Designing a nanobody against protein YrdA

The surface this nanobody covered was built mostly from loops, where tyrosines and prolines lay among acidic side chains. It belonged to protein YrdA, from a Porphyromonadaceae bacterium. All structures and changes in binding were predicted by computer, and none was measured in a laboratory.

The target sequence: MHTLYEKSTVEIGDYVSIGHNVTVHGAKIDDYALIGMGAILLDYAHVGEGAIVAAGALVLSNTVIPPYTLWAGVPAKFVKNVEPEKTNEMNRKIAHNYAMYSGWFKDEKSE

The starting nanobody: EVQLQESGGGLVQAGGSLRLSCAASGRSVSSLNVGWFRQAPGKEREFVAEIKSKGDRTYYADSVKGRFTISRDNAKNTVYLQMNSLKPEDTAVYYCAAKEDGKYPFSYWGQGTQVTVSS

The predicted pose of the binder on its target:
């Protein structure tokens, strides 16, 4: 994990799930958040409690992800509210299902 | 097991206030993370506020920050949601929910109380 010199830090709350190959660069991740594999969180990004960052998403600097929301894409954008009763396994499936490439597949498959 | 009962909903004019109560039984609210969620007709249920068992830390959705305050009264085994400066957009069924610290998801749910804010 990397930070900008003296302008940002990485803060990770309790019970956070972070997938493989995630890059966290000066971001704050609140309790119970799930960060999908391959996601990138840039400086001053804030992932709220119980939020899900989909696999491969790019969370730009200064982005505030509200609690219990799903964000996906490059750049990451709001997709839907997260049902708070879902398990970590169900939330991992949601994060994979909303991987950033799904929107690209629709455009690229026009050939 | 934990049972939750909401009360305090009703009809209120925009700009007005209401206080919702979530009375718990079966366990002490001091051992639970308790939150409020709301669902307007045709919309997904959304997070409103949460109070943690540890340190009484509180969290709010951006849409209610500065207007709503969540609090806990351990002696009455009750969690409150004080709602001020109400807007028509706050109209929804409000649900109290709880989970044990370190547990995910919210496992205990109330039946809901209707809040209607008229313009």
């Amino acid at each position: 994990m990397h930070t900008l010199y003296e302008k940002s830090t990485v803060e990770i709350g309790d019970y956070v799930s972070i997938g493989h190959n995630v890059t966290v660069h000066g971001a704050k991740i609140d309790d119970y958040a799930l960060i999908g594999m391959g996601a990138i969180l840039l400086d001053y990004a804030h992932v709220g409690e119980g939020a899900i960052v989909a696999a491969g998403a790019l969370v730009l600097s200064n982005t505030v992800i509200p609690p219990y929301t799903l964000w996906a894409g490059v750049p990451a954008k709001f997709v839907k509210n997260v049902e708070p009763e879902k398990t970590n396994e169900m939330n991992r499936k949601i994060a994979h299902n909303y991987a950033m490439y799904s929107g690209w597949f629709k455009d690229e498959k026009s050939e | 097991e934990v049972q939750l009962q909401e009360s305090g909903g009703g009809l209120v004019q925009a700009g007005g206030s209401l206080r919702l109560s979530c009375a718990a039984s079966g366990r002490s609210v001091s051992s639970l993370n308790v939150g409020w969620f709301r669902q307007a007709p045709g919309k997904e249920r959304e997070f409103v506020a949460e109070i943690k068992s540890k340190g009484d830390r509180t969290y709010y959705a951006d849409s209610v920050k500065g207007r709503f305050t969540i609090s806990r009264d351990n002696a009455k085994n009750t969690v409150y949601l004080q709602m001020n400066s109400l807007k028509p957009e706050d109209t929804a069924v409000y649900y109290c929910a709880a989970k044990e610290d370190g547990k995910y998801p919210f496992s205990y749910w109330g039946q809901g109380t209707q809040v209607t804010v008229s313009s």

Residues were numbered sequentially along each chain, not by an antibody scheme. At the start, the binder's CDR3 loop set Phe106 against target Tyr68 and Pro84, and gathered Lys99, Gly102 and Tyr104 around target Tyr32. From CDR2, Lys52 reached target Glu49, while framework Phe37, Phe47 and Trp109 covered the target's prolines. Each candidate was made by mutating the running best, initially this nanobody.

1. Lysine 52 to leucine, in CDR2, scored below the running best. The lysine had formed a salt bridge with target Glu49, which an uncharged leucine could not replace. The candidate had no reliable predicted pose, so the lost charge pair was only a likely cause.

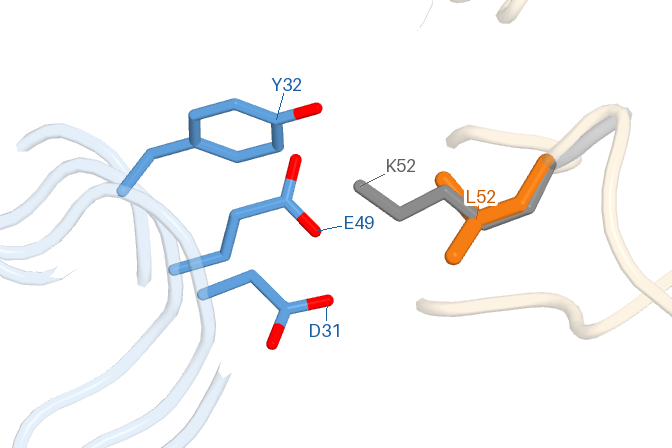
Lysine 52 to leucine, laid onto the earlier pose, with the old side chain gray, the new one orange, and target Asp31, Tyr32 and Glu49 blue. Each close-up shows one of several predicted models, with close polar atoms joined by dashes; the text follows the consensus of the predictions, so the two can differ.

2. With glycine 102 to tyrosine, in CDR3, computed binding went down. The glycine's backbone had hydrogen-bonded to target Tyr32. The new contacts were uncertain, but a bulky ring may have crowded the site or reshaped the loop.

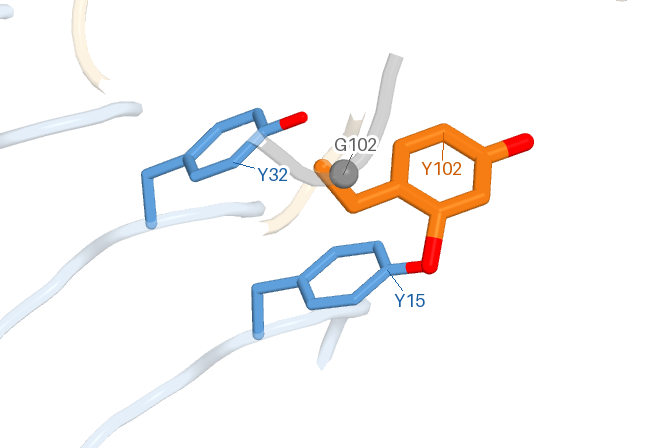
Glycine 102 to tyrosine, beside target Tyr15 and Tyr32.

3. Arginine 57 to glutamine, glycine 102 to histidine and phenylalanine 106 to leucine were together expected to hurt. Binder Arg57 had made no steady contact, whereas Gly102 had held target Tyr32, and Phe106 had rested against target Tyr68 and Pro84. Those CDR3 positions were the likelier sources of trouble, though no dependable complex emerged to show it.

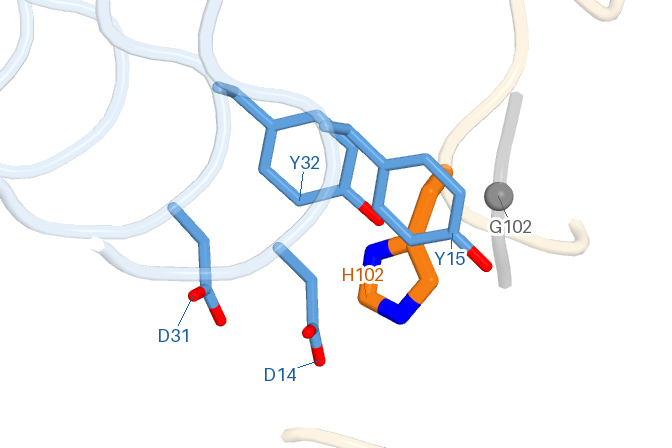
Glycine 102 to histidine, overlaid on the earlier pose near target Tyr15, Asp31 and Tyr32.

4. Tyrosine 59 to arginine, in CDR2, decreased predicted affinity. The tyrosine had only brushed target Asp30, Asp31 and Glu49. A positive charge might have seemed suited to those acids, yet the candidate could not be placed with confidence, and the contacts did not explain why.

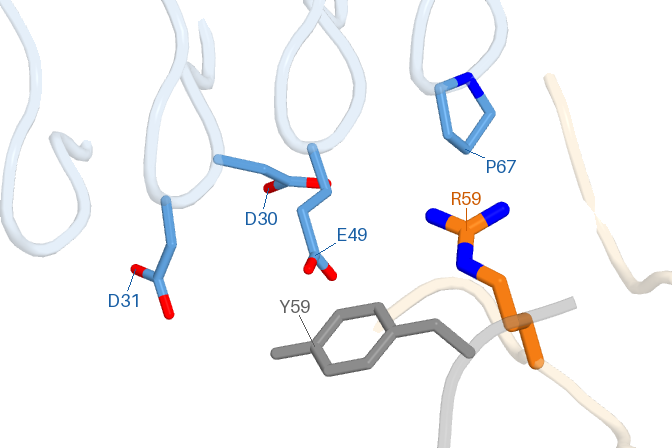
Tyrosine 59 to arginine, with target Asp30, Asp31, Glu49 and Pro67.

5. A candidate combining lysine 52 to serine, proline 105 to tyrosine and phenylalanine 106 to tyrosine was predicted to bind more weakly. It removed the charge facing target Glu49, put a large ring where proline had met target Glu85, and added a hydroxyl near target Tyr68 and Pro84. Its pose was unresolved, and any of these could have contributed.

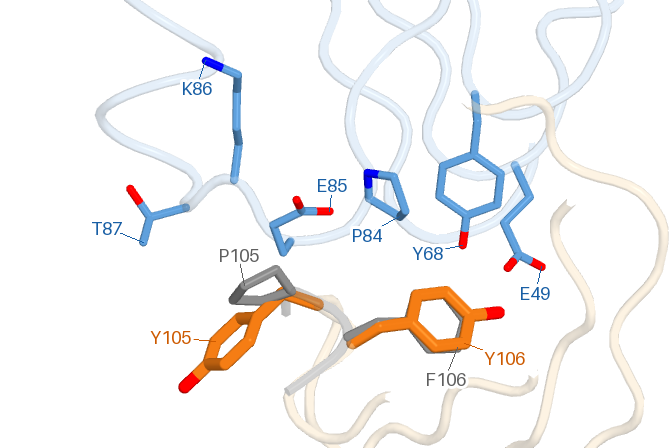
Proline 105 and phenylalanine 106, each to tyrosine, on the earlier pose beside target Tyr68, Pro84 and Glu85.

6. Glycine 102 to aspartate scored below the running best. Whether the backbone bond to target Tyr32 survived could not be determined. Since tyrosine had also fared poorly here, the loop may have needed glycine's small size or its unusual backbone freedom.

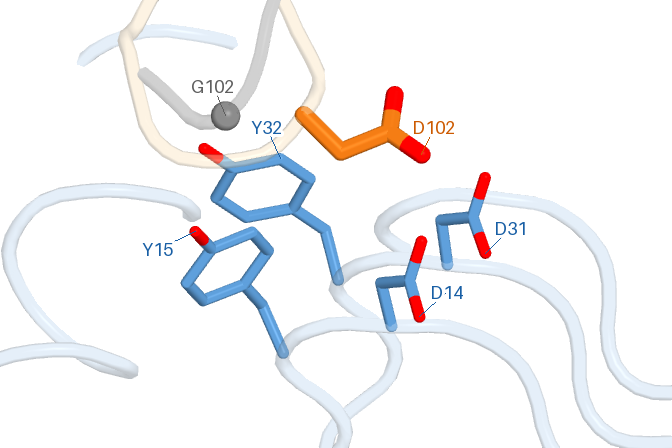
Glycine 102 to aspartate, among target Asp14, Tyr15, Asp31 and Tyr32.

7. Phenylalanine 106 to lysine lowered computed binding. The ring had offered a flat, nonpolar face to target Tyr68 and Pro84, while its backbone hydrogen-bonded to that of the proline. No trustworthy pose emerged, but a flexible, charged chain was probably a poor substitute.

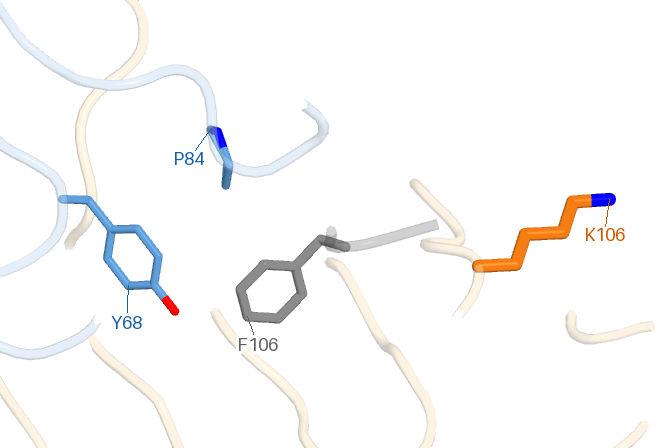
Phenylalanine 106 to lysine, superimposed on the earlier pose by target Tyr68 and Pro84.

8. When tyrosine 104 to histidine accompanied phenylalanine 106 to leucine, predicted affinity decreased. Binder Tyr104 had leaned on target Tyr32 and hydrogen-bonded to target Asn91. Both replacements were smaller and may have loosened CDR3's fit, although the pose was uncertain and their effects were inseparable.

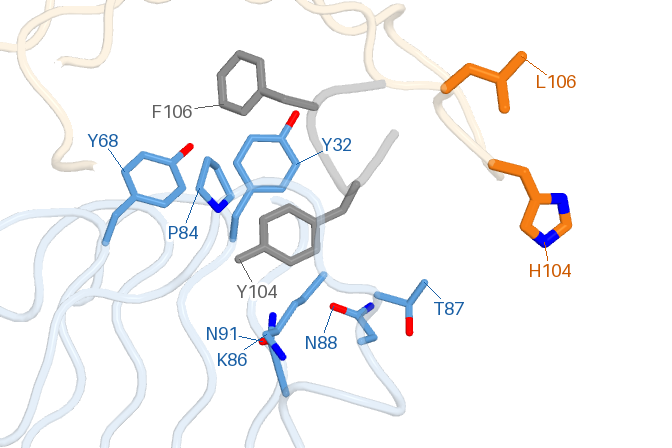
Tyrosine 104 to histidine and phenylalanine 106 to leucine, on the earlier pose with target Tyr32, Tyr68, Pro84 and Asn91.

9. Tyrosine 104 to glutamate was expected to hurt. It removed the ring beside target Tyr32 and brought a negative charge toward an already acidic surface. Repulsion was a plausible cause, though the glutamate's own contacts could not be established.

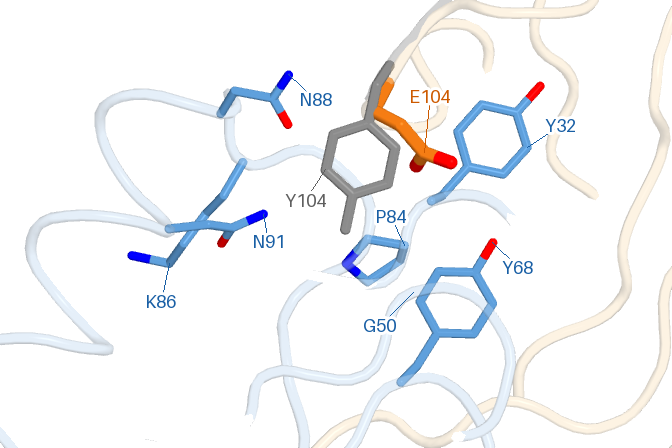
Tyrosine 104 to glutamate, laid onto the earlier pose near target Tyr32, Asn88 and Asn91.

10. Arginine 57 to lysine, lysine 99 to arginine and glutamate 100 to aspartate together scored below the running best. Of these binder residues, only Lys99 had steadily engaged the target, lying against its Tyr32 and hydrogen-bonding to its Tyr68. Every charge was preserved, and without a reliable pose the decline went unexplained.

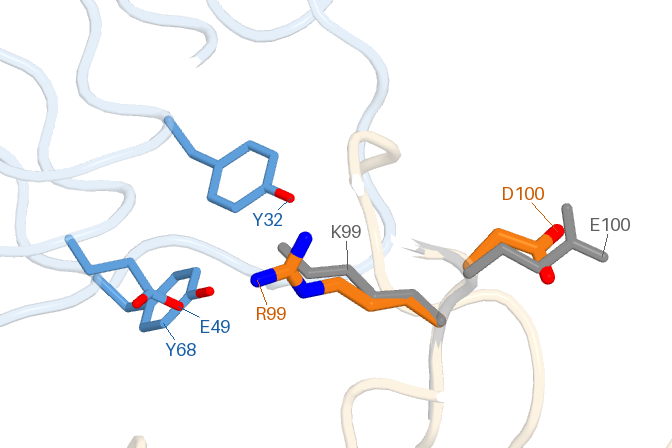
Lysine 99 to arginine and glutamate 100 to aspartate, on the earlier pose with target Tyr32, Glu49 and Tyr68.

11. With glutamate 50 to alanine and tyrosine 59 to phenylalanine, both in CDR2, computed binding went down. Binder Glu50 had sat close to target Glu49, so removing it might have relieved repulsion, and binder Tyr59 had made only glancing contact. The new placement was uncertain, and the old contacts did not account for the result.

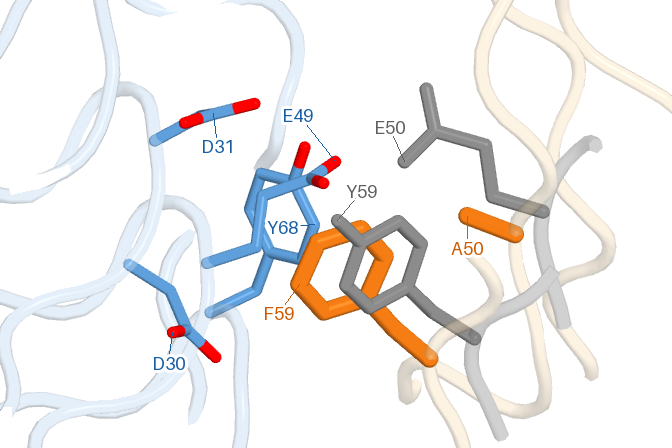
Glutamate 50 to alanine and tyrosine 59 to phenylalanine, near target Asp30, Asp31, Glu49 and Tyr68.

12. Glycine 102 to asparagine with phenylalanine 106 to methionine was predicted to bind more weakly. The pair added a side chain beside target Tyr32 and took the ring away from target Tyr68 and Pro84. No convincing complex was predicted, and earlier single mutations suggested that either position could have been responsible.

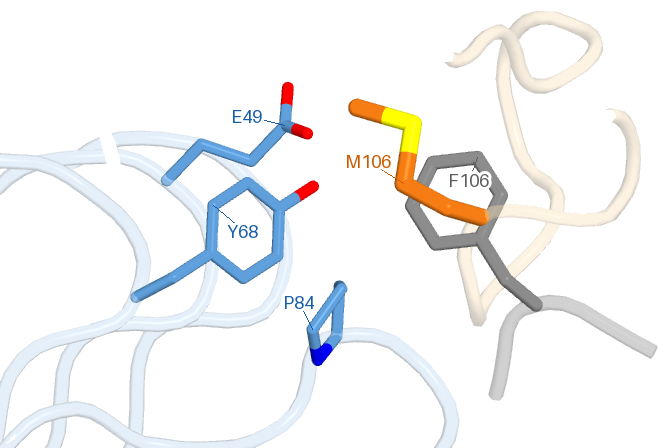
Phenylalanine 106 to methionine, with target Glu49, Tyr68 and Pro84.

13. Lysine 103 to asparagine, in CDR3, scored far above the running best and took its place. The lysine had only grazed target Tyr32, whereas the shorter, neutral asparagine settled against target Asn88. Elsewhere, binder Asn33 and Glu50 gained hydrogen bonds to target Tyr32 and Tyr68, respectively, and binder Lys52 came against target Tyr32. In exchange, binder Lys99 and Gly102 lost their hydrogen bonds, and Tyr104 left target Tyr32. The benefit belonged to this one mutation, but may have come through the wider rearrangement.

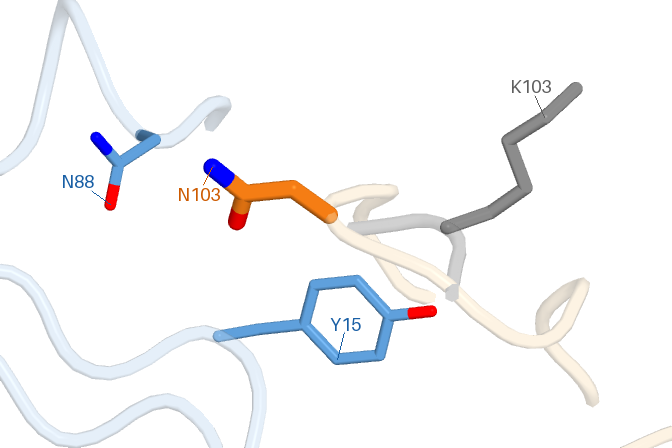
Lysine 103 to asparagine, with target Tyr15 and Asn88.

14. Tyrosine 59 to leucine with proline 105 to threonine greatly increased predicted affinity, and both were carried forward. The tyrosine had by then rested on target Asp30 and Glu49; leucine met target Glu49 and Pro67, whose nonpolar ring suited it. Threonine kept the proline's contacts with target Glu85 and Lys86 and added a hydrogen bond to the latter's backbone. Binder Lys99 and Gly102 re-engaged target Tyr32 as binder Lys52 left it. In the framework, Glu44 reached target Lys80, while Arg45 lost a salt bridge to target Glu85. Neither mutation could be credited alone.

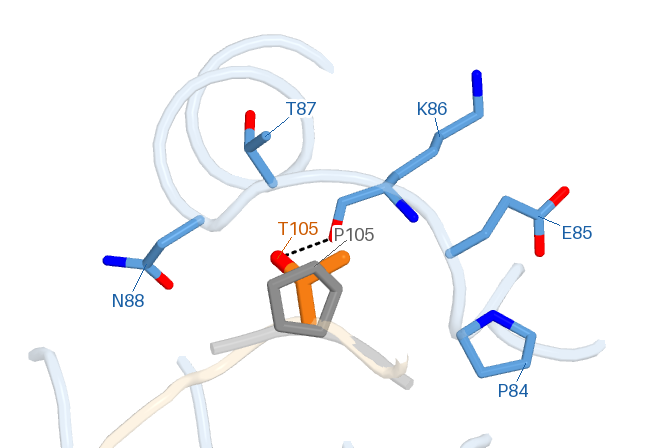
Proline 105 to threonine, along target Pro84 through Asn88.

15. Tyrosine 104 to aspartate sent computed binding sharply down. In the running best, the ring had touched target Tyr15, Tyr32 and Asn88, and the residue had hydrogen-bonded to target Ser17 and the Tyr15 backbone. Aspartate engaged only target Asn88, including a bond to its backbone, and binder Thr105 lost its bond to target Lys86. As with glutamate, negative charge may have compounded the lost contacts.

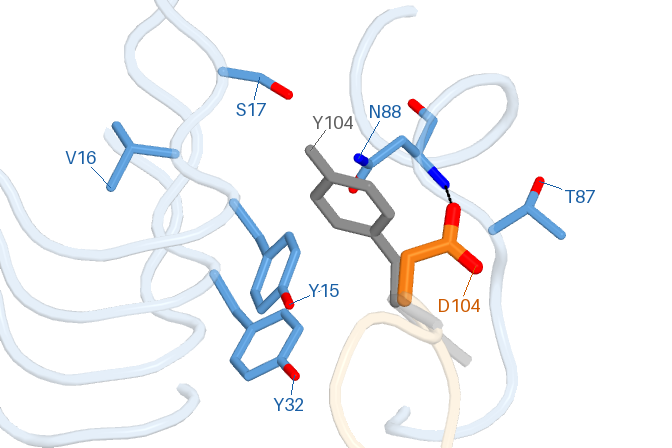
Tyrosine 104 to aspartate, near target Tyr15, Ser17, Tyr32 and Asn88.

16. Leucine 59 to arginine with asparagine 103 to proline was predicted to bind far more weakly. Arginine formed a salt bridge with target Glu49 but gave up target Pro67. The new proline lay against target Tyr15, whereas the asparagine had by then only skimmed target Tyr32. Binder Thr105 gained a bond to the backbone of target Glu85, but binder Glu50 lost its bond to target Tyr68, and Tyr104 withdrew from target Tyr32 and Asn88. The new salt bridge apparently could not offset these losses.

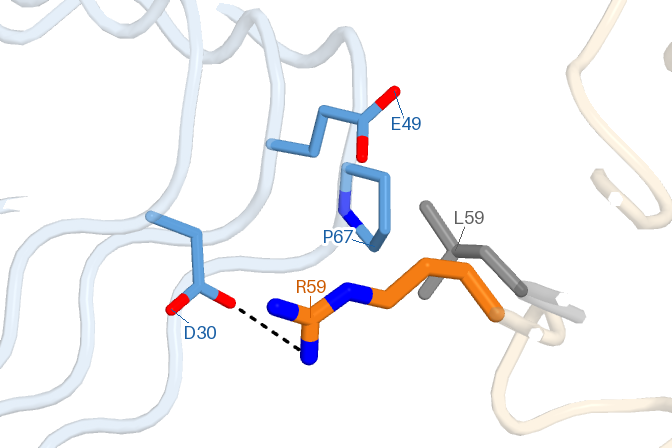
Leucine 59 to arginine, beside target Asp30, Glu49 and Pro67.

17. Lysine 99 to arginine, tyrosine 104 to valine and threonine 105 to proline were together expected to help, and the candidate became the running best. Arginine stayed against target Tyr32, and with its broad, charged tip could add a salt bridge to target Glu49 and a hydrogen bond to target Tyr68. Valine retained only the contact with target Asn88. The restored proline met target Glu85 and Thr87, without threonine's hydrogen bond. Binder Asp101 also came against target Tyr15, while binder Glu50 lost its bond to target Tyr68. Arginine offered a tempting explanation, but it was never tested alone and had also appeared in candidate 10, which scored lower.

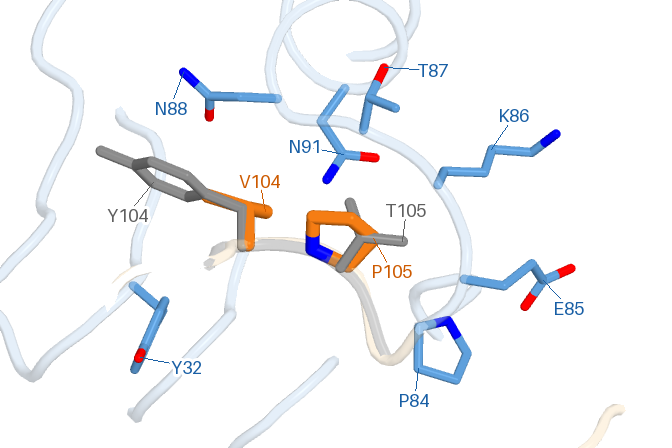
Tyrosine 104 to valine and threonine 105 to proline, with target Tyr32, Glu85, Thr87 and Asn88.

18. With arginine 57 to isoleucine, arginine 99 to lysine and aspartate 101 to phenylalanine, predicted affinity decreased steeply. Binder Arg57 had by then paired with target Asp31, and binder Asp101 had hydrogen-bonded to target Tyr15 and Tyr32. Nonpolar side chains could make no such bonds, and lysine may not have spanned target Glu49 and Tyr68 as arginine had. The pose was unreliable, leaving each mutation's share unknown.

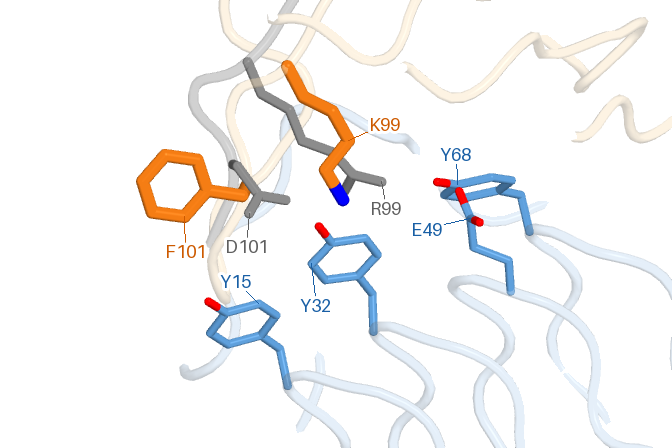
Arginine 99 to lysine and aspartate 101 to phenylalanine, among target Tyr15, Tyr32, Glu49 and Tyr68.

19. Leucine 59 to valine, arginine 99 to proline and proline 105 to leucine scored far below the running best. Valine preserved the contacts with target Glu49 and Pro67, while position 105 shifted from target Glu85 and Thr87 to target Tyr32, Tyr68 and Pro84. Binder Pro99 made no steady contact, binder Asp101 released target Tyr15, and binder Glu44 left target Lys80. Losing the arginine's network was a plausible cause, despite new contacts from binder Glu44, Glu50 and Lys52.

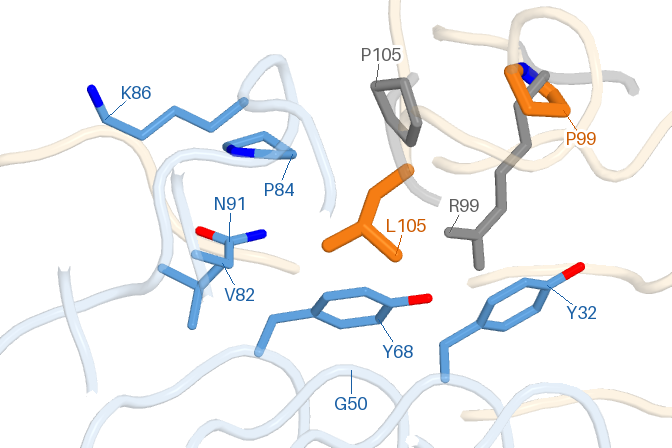
Proline 105 to leucine and arginine 99 to proline, near target Tyr32, Tyr68 and Pro84.

The overall best was candidate 17, predicted to bind far more tightly than the start, with a confidently modelled interface. It carried tyrosine 59 to leucine, lysine 99 to arginine, lysine 103 to asparagine and tyrosine 104 to valine, and position 105 had returned to proline.

Its sequence: EVQLQESGGGLVQAGGSLRLSCAASGRSVSSLNVGWFRQAPGKEREFVAEIKSKGDRTLYADSVKGRFTISRDNAKNTVYLQMNSLKPEDTAVYYCAAREDGNVPFSYWGQGTQVTVSS

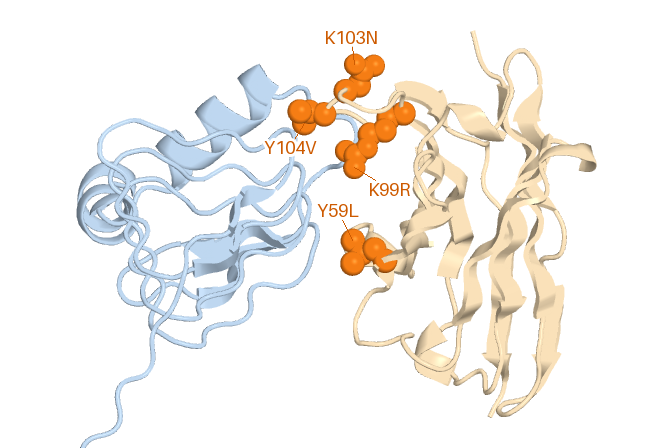
The whole final complex, with the target pale blue, the binder pale orange and the side chains that differ from the start as orange spheres.

So what did this target want from a binder? The predictions favored an aromatic cover over target Pro67, Tyr68 and Pro84, supplied by binder Phe106 and framework Phe37, Phe47 and Trp109, although the framework was never mutated. Beside it, they favored positive side chains at binder Lys52, Arg57 and Arg99, facing the acidic patch of target Asp31 and Glu49, with a nonpolar Leu59 against target Pro67.

Along CDR3, the favored design used Asp101 and the backbone of Gly102 to hydrogen-bond to the target's tyrosines, and compact Val104 and Pro105 to meet the target between Glu85 and Asn88. Asparagine in place of lysine at binder position 103 was the only mutation predicted to help on its own.

The predictions argued against replacing binder Gly102 or Phe106, removing the charge at 52, or placing an acid at 104. They also disfavored arginine at 59, so even on this acidic surface, the value of a positive charge depended on where it sat.